Mutating a minibinder against a Halobacillus sporulation protein

Target, a sporulation protein from Halobacillus: MINRVLSILKIGTPRVDLVLDTQEIVPGEKLFGAFHLYGGWRTCKIRRLECDLVITNLNEKTQVVEPIKTVLMSQVMKPKERREISFHYCISSNEIPLRSEYRYHLKTRVVFENNVKTFDHDELTVAN

Starting binder: QENFTPFNKDFTKDDLYKDLMEVAKERGPDFAIELIKNSNYKKKDVKEIYEKLKKIAEKKKKQ

A model of the two together, with the target as the first chain:
Amino acid sequence: MINRVLSILKIGTPRVDLVLDTQEIVPGEKLFGAFHLYGGWRTCKIRRLECDLVITNLNEKTQVVEPIKTVLMSQVMKPKERREISFHYCISSNEIPLRSEYRYHLKTRVVFENNVKTFDHDELTVAN
Amino acid sequence: QENFTPFNKDFTKDDLYKDLMEVAKERGPDFAIELIKNSNYKKKDVKEIYEKLKKIAEKKKKQ
Repeated sequence: MINRVLSILKIGTPRVDLVLDTQEIVPGEKLFGAFHLYGGWRTCKIRRLECDLVITNLNEKTQVVEPIKTVLMSQVMKPKERREISFHYCISSNEIPLRSEYRYHLKTRVVFENNVKTFDHDELTVAN
Repeated sequence: QENFTPFNKDFTKDDLYKDLMEVAKERGPDFAIELIKNSNYKKKDVKEIYEKLKKIAEKKKKQ
């Protein structure tokens, strides 16, 4: 069964949502949260989960700064199934430029079999 | 940081091999090598893919 409108709108596809305890980063402190994975209308198999720290400078140039988490997995998700994967991250000023002019984002991607992908983006604010 | 799933009936060495090769294509062989180094897989179980990734990475540096 093929429905071009459903495919274009991505209706019934699996989703990922990174839920953070806070979106404010304090250098040296751990940021906690969890990835929420939601199955779609059909059974699917997760191949991997990736989360990267990305910065954008004042000139709107975007760079991937640090891969935070990459999990190679092979897990079946049944229709409408829900799963959580714990998340934590500690940003270090020694490895990553921490500047008030930069904007920081977490970019999450889950890759399923057959090259199906879902994304989530979370903005972060750097505290004093 | 944990970057792997333990082997089981649904995740075999062949699955890991395929996933690491896909990662190497998308993000570069050095990135895939780092995933192996940060993993808890036994060296004997990942030796073959590790050596292949090293050869690919060395080839790219000559270009």

Nothing here is measured in a lab; every structure and every effect on binding is a computed prediction.

1. The binder's Phe4 grazes target Thr70 and Leu72, its Phe11 rests on target Leu72, Met73 and Ser74, and its Glu22 forms salt bridges with target Arg47 and Arg48. How does Phe4→Glu/Phe11→Leu/Glu22→Arg alter recognition of the target? Predicted recognition worsens sharply, so the starting binder remains the parent sequence. The variant cannot be placed reliably. An arginine facing two arginines probably repels them, though any of the mutations could contribute.

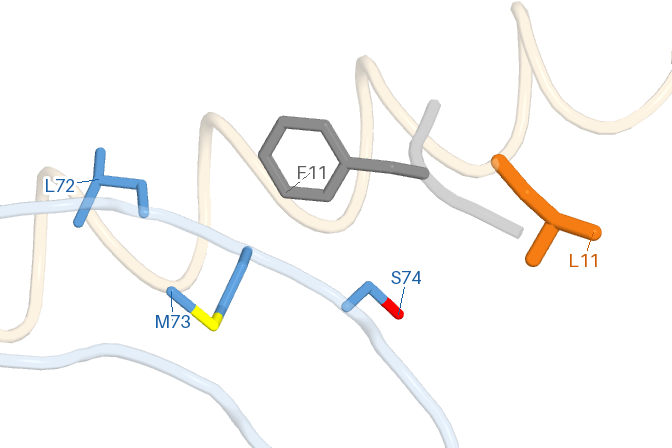
Phe11→Leu overlaid on the parent's pose beside target Leu72, Met73 and Ser74, with the old side chain gray, the new one orange and target residues blue. In every panel, a dashed line is a polar contact in that particular model; some don't hold up in repeat predictions, and the text doesn't count them.

2. Binder Phe7 has no lasting contact with the target. True or false: the Phe7→Lys variant and the parent sequence bind about equally? True, by prediction, and the parent stays. The binder shifts and Lys7 skims target Ser74 and Gln75. New packing by binder Phe4 and Phe11 may offset hydrogen bonds lost elsewhere.

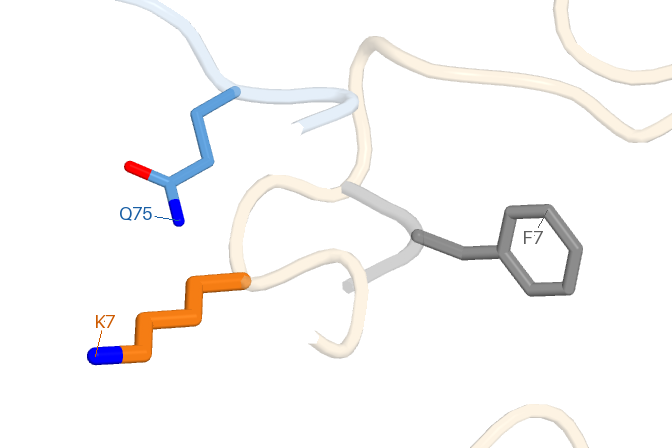
Phe7→Lys near target Gln75, with the parent overlaid on the new pose.

3. What's the verdict on Glu2→Ala/Lys18→Gln/Glu22→Trp, which replaces two marginal contacts and the acid bridging target Arg47 and Arg48? Unfavourable, with weaker predicted binding. No dependable arrangement emerges. Losing the salt bridges is the likeliest cause, but this round does not isolate it.

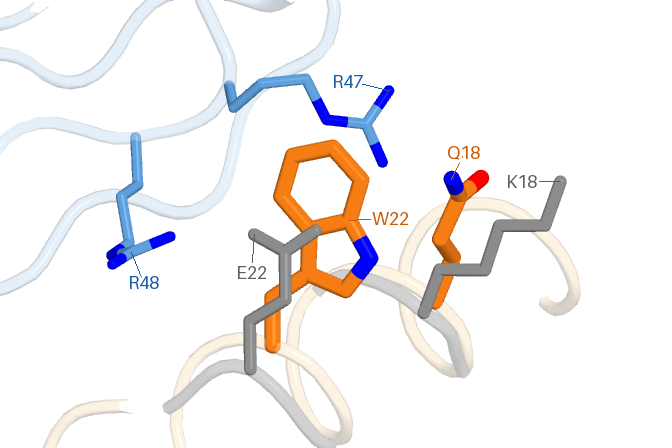
Glu22→Trp and Lys18→Gln beside target Arg47 and Arg48.

4. Binder Glu26, on the first helix, pairs with target Arg48, Arg109 and Lys117 but lies near the like-charged target Glu50. After Glu26→Gln, does the binder bind more or less avidly? Less avidly, the prediction says, and its position becomes uncertain. Glutamine keeps the size without the charge, suggesting that the salt bridges outweigh any repulsion.

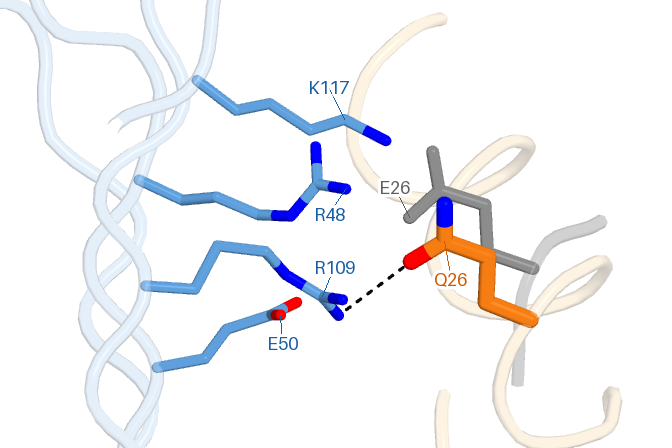
Glu26→Gln among target Arg48, Glu50, Arg109 and Lys117.

5. Phe11→Met changes the binder loop residue lying on target Leu72, Met73 and Ser74: keep or toss? Keep; predicted binding improves, and this becomes the parent sequence. Met11 covers the same patch, while binder Asp15 and Asp19 gain salt bridges to target Lys45 and Arg48, respectively. A flexible hydrophobic chain may let the neighbouring helix settle better than a rigid ring does.

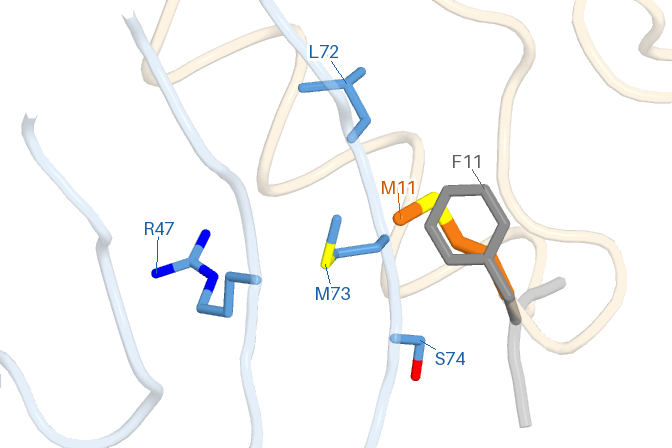
Phe11→Met with target Arg47, Leu72, Met73 and Ser74.

6. Binder Lys18 only brushes target Arg47. How does Lys18→Tyr affect recognition? Modelled recognition is essentially unchanged, and Lys18 stays. The tyrosine lies against Arg47, but binder Asp19 and Glu22 lose their bridges to target Arg48, perhaps cancelling the gain.

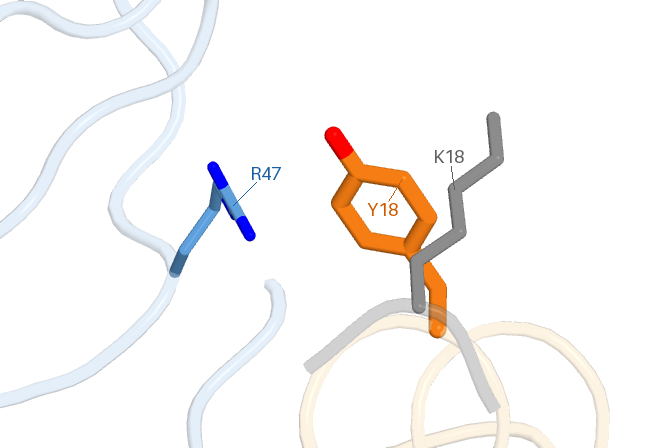
Lys18→Tyr beside target Arg47.

7. Binder Asp10 and Leu16 lightly touch target Ser74 and Leu72, respectively, and binder Leu20 sits against that same leucine. Is it true that Asp10→Tyr/Leu16→Asp/Leu20→Met binds about as well as the parent sequence? False; it is predicted to bind far worse. With no trustworthy placement, contacts cannot explain why. One possibility is that a charge at position 16 disturbs the binder's own hydrophobic packing.

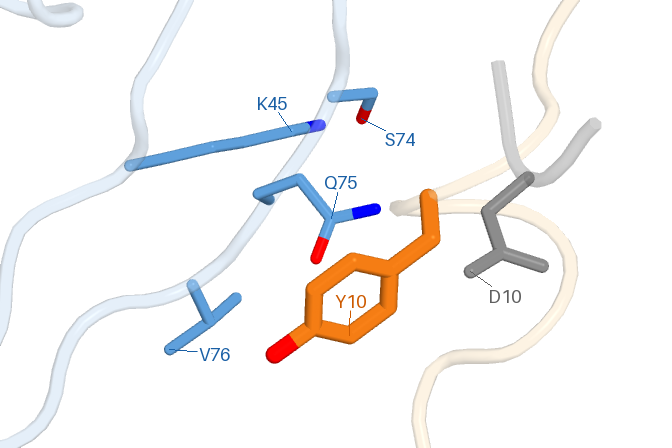
Asp10→Tyr overlaid on the parent's pose near target Lys45, Ser74, Gln75 and Val76.

8. Binder Asp19 bridges target Arg47 and Arg48 and touches target Leu72. What's the verdict on Asp19→Trp? Strongly unfavourable, with much weaker computed binding. The binder finds no clear seat, plausibly because a bulky neutral ring both removes the charge pairing and crowds the site.

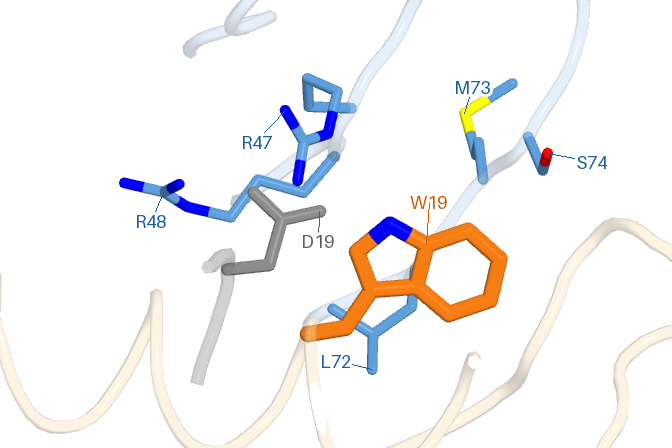
Asp19→Trp with target Arg47, Arg48 and Leu72.

9. Binder Glu2 makes no consistent contact. After Glu2→Asp, is binding more or less avid? Apparently neither; predicted binding looks unchanged, and the parent sequence stands. Asp2 grazes target Ile68 and His88, and binder Asn3 meets that isoleucine, contacts probably too peripheral to matter.

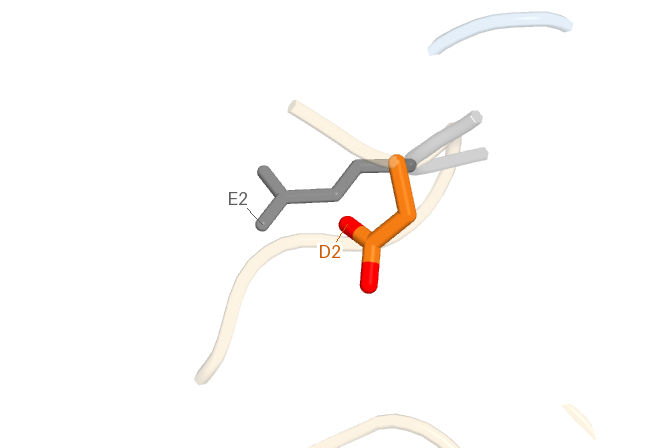
Glu2→Asp, with no target residue near enough to draw.

10. Gln1→Tyr/Asp19→Glu/Glu26→Ala alters the binder's free tip and two acids that between them bridge target Arg47, Arg48 and Arg109: keep or toss? Toss; binding is expected to worsen. The docking is unresolved. Removing the charge at position 26 echoes round 4, although the longer acid at 19 may also cost something.

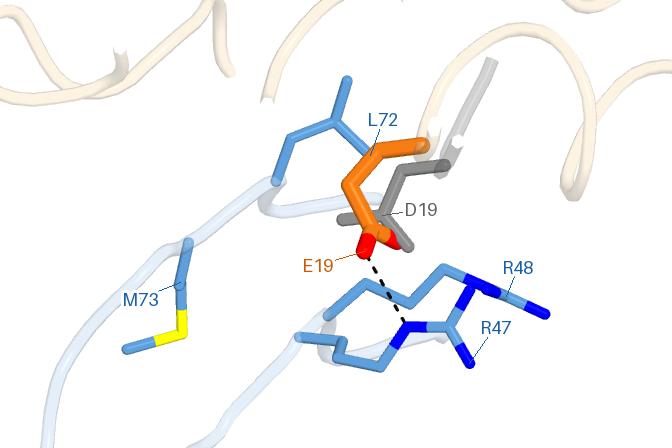
Asp19→Glu with target Arg47, Arg48, Leu72 and Met73.

11. Binder Asn3 shares a backbone hydrogen bond with target Thr70, and binder Phe7 now skims target Leu72. How does Asn3→Met/Phe7→Lys alter recognition? Predicted recognition improves, and both mutations enter the parent sequence. The binder shifts: Met3 lies along target Glu84, Ile85 and Ser86, and binder Glu2 bonds to the Glu84 backbone. Lys7 has no stable contact and is neutral in round 2, which points to methionine's packing, though Met3 is never tested alone.

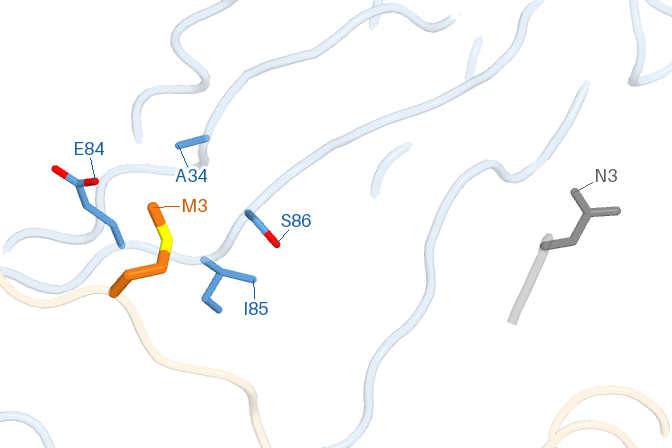
Asn3→Met near target Glu84, Ile85 and Ser86, with the parent overlaid on the new pose.

12. Binder Glu26 still bridges target Arg48 and Arg109. True or false: Glu26→Trp leaves binding about equal? False; modelled binding is far worse. No reliable complex results. As with glutamine, the lost charge probably matters, and tryptophan's bulk may add to the penalty.

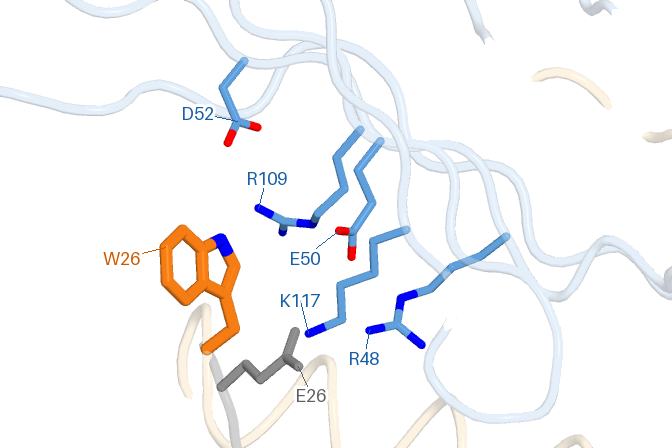
Glu26→Trp among target Arg48, Glu50, Asp52, Arg109 and Lys117.

13. Binder Met3 contacts target Glu84 through Ser86, while Phe31, on the binder's second helix, covers target Pro67 and Thr70. What's the verdict on Met3→Pro/Phe31→Gln? Very unfavourable, with far weaker predicted binding. Pro3 holds nothing steadily, Gln31 retains only Pro67, and the backbone bond to target Glu84 disappears. The binder's N-terminal segment seems to lose its hold without finding another.

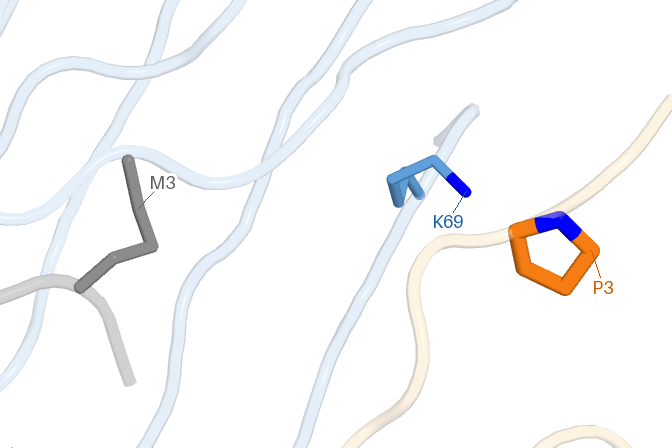
Met3→Pro near target Lys69, with the parent overlaid on the new pose.

14. Binder Phe4 lies against target Gln75 and Arg83 through Ile85, its Asp19 bridges target Arg47 and Arg48, and its Phe31 covers target Pro67 and Thr70. After Phe4→Tyr/Asp19→Thr/Phe31→Gln, does it bind more or less avidly? Less avidly, by computation. In a shifted pose, Tyr4 only brushes target Val71 and Leu72, Thr19 trades the salt bridges for a hydrogen bond to Arg47, and Gln31 misses Thr70. Any of these losses could be responsible.

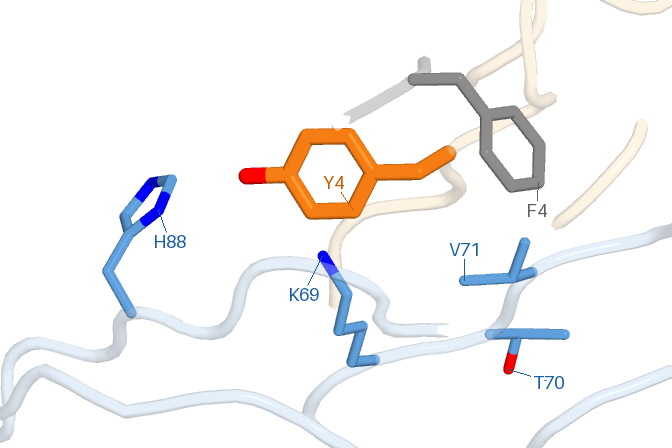
Phe4→Tyr near target Lys69, Thr70, Val71 and His88, with the parent overlaid on the new pose.

15. Asp10→Phe/Asp19→Glu replaces a hydrogen-bond partner of target Gln75 and lengthens the acid bridging target Arg47 and Arg48: keep or toss? Toss; predicted binding weakens. The binder moves, Phe10 scarcely reaches target Ser74, and Glu19 bridges only Arg48. The site may suit aspartate's shorter reach, but the two effects are not separated.

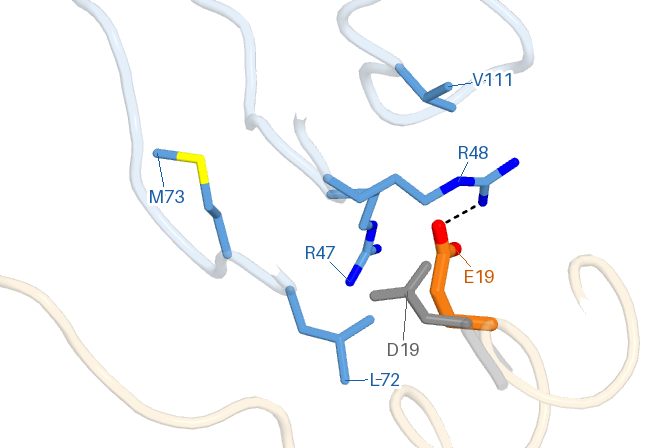
Asp19→Glu with target Arg47, Arg48, Leu72, Met73 and Val111.

16. Binder Glu22 and Glu26 together engage target Arg47, Arg48 and Arg109. What does Glu22→Leu/Glu26→Trp do to recognition? It falls steeply in the prediction, leaving the binding geometry undetermined. Hydrophobic side chains presumably make poor partners for these arginines. Trp26 alone produces a large drop, so Leu22's share is unknown.

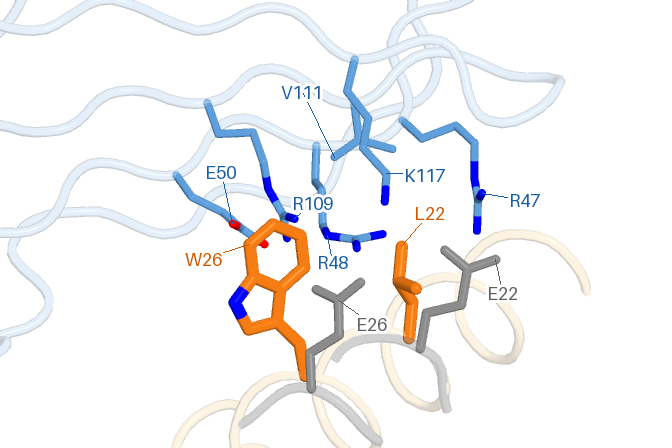
Glu22→Leu and Glu26→Trp overlaid on the parent's pose near target Arg47, Arg48 and Arg109.

17. Binder Met3 contacts target Glu84 through Ser86, its Pro6 rests on target Val71 and Met73, and its Phe31 on target Pro67 and Thr70. True or false: Met3→Pro/Pro6→Val/Phe31→Gln and the parent sequence bind about equally? False; the variant is predicted to bind far better and becomes the parent. The binder shifts so that Pro3 meets target Ile68 and the Thr70 backbone, Val6 meets target Leu72, and Gln31 touches Pro67. Only Val6 distinguishes this variant from round 13, so it makes the difference in this background. Valine favours strands and has the backbone NH that proline lacks, which probably helps the binder's strand pair with the target's.

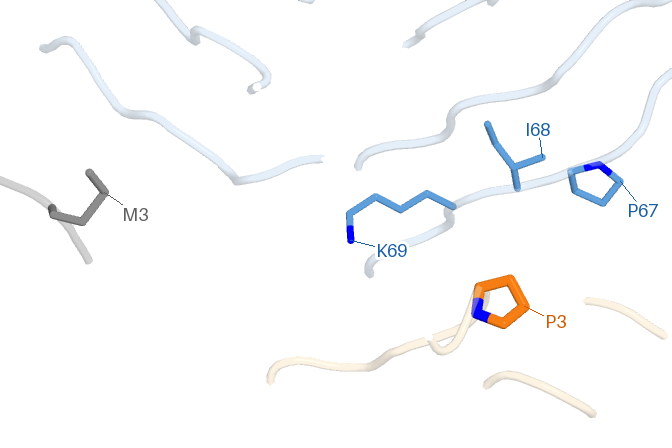
Met3→Pro near target Pro67, Ile68 and Lys69, with the earlier binder overlaid on the new pose.

18. Binder Asp19 still bridges target Arg47 and Arg48 beside target Leu72. What's the verdict on Asp19→Thr alone? Unfavourable; computed binding weakens. Thr19 touches Leu72 and hydrogen-bonds to Arg47, but a neutral hydroxyl apparently cannot replace the charge pairing.

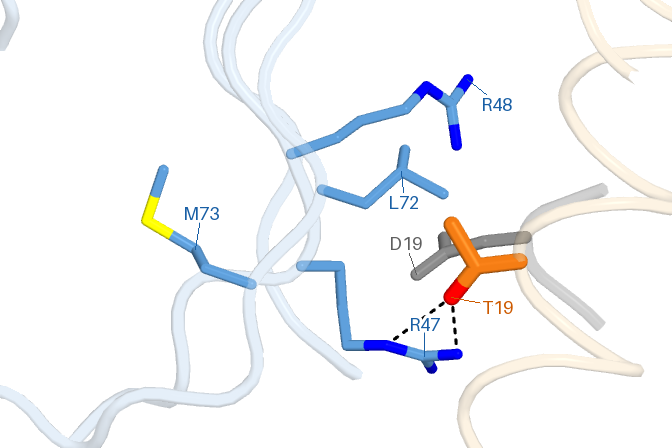
Asp19→Thr with target Arg47, Arg48, Leu72 and Met73.

19. Binder Glu2 has no regular partner, its Phe4 lies on target Pro67 and Thr70, and its Asp19 holds target Arg47 and Arg48. After Glu2→Asp/Phe4→Tyr/Asp19→Thr, is binding more or less avid? Less avid, as modelled, so the parent sequence stands. Asp2 stays free, Tyr4 keeps only Thr70, and Thr19 again lacks the salt bridges, which may be enough to explain the decline.

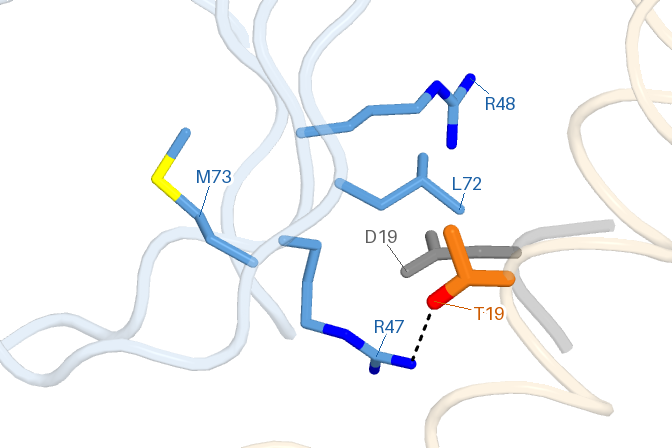
Asp19→Thr beside target Arg47, Arg48, Leu72 and Met73.

The best design comes from round 17 and is predicted to bind far better than the start, from which it differs by Asn3→Pro/Pro6→Val/Phe7→Lys/Phe11→Met/Phe31→Gln.

Final binder: QEPFTVKNKDMTKDDLYKDLMEVAKERGPDQAIELIKNSNYKKKDVKEIYEKLKKIAEKKKKQ

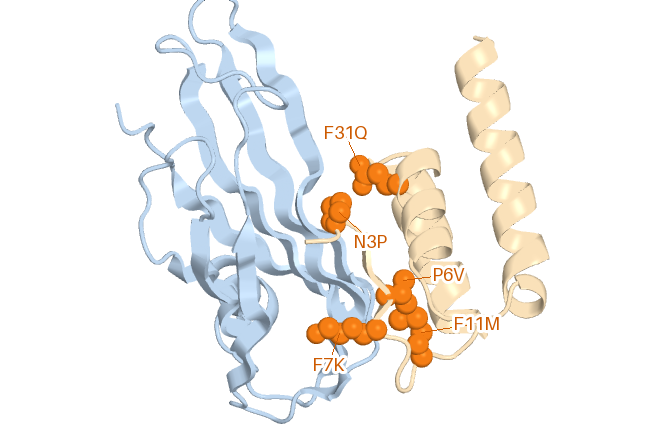
The final complex, with the target pale blue, the binder pale orange and side chains that differ from the start as orange spheres.

What does this target want from a binder? The predictions favour a strand that pairs with the backbone of target Thr70 and Leu72, here through binder residues 3, 5 and 7, with valine rather than proline at position 6. Around it they favour hydrophobic packing: binder Phe4 on target Pro67 and Thr70, a flexible Met11 on target Leu72 and Met73, and Leu35 on target Thr70 and Leu72. Binder Pro3 and Gln31 fare well only alongside Val6, so neither counts as a gain in itself.

The predictions also favour an acidic face on the binder's first helix. Its Asp15 meets target Lys45, while its Asp19, Glu22 and Glu26 engage the cluster of target Arg47, Arg48 and Arg109. Next to them, binder Arg27 complements target Glu50 and Asp52. The evidence is clearest for Asp19 and Glu26, where neutral polar replacements weaken predicted binding and tryptophan weakens it greatly. Above all, avoid removing those charges or putting bulky rings in their place.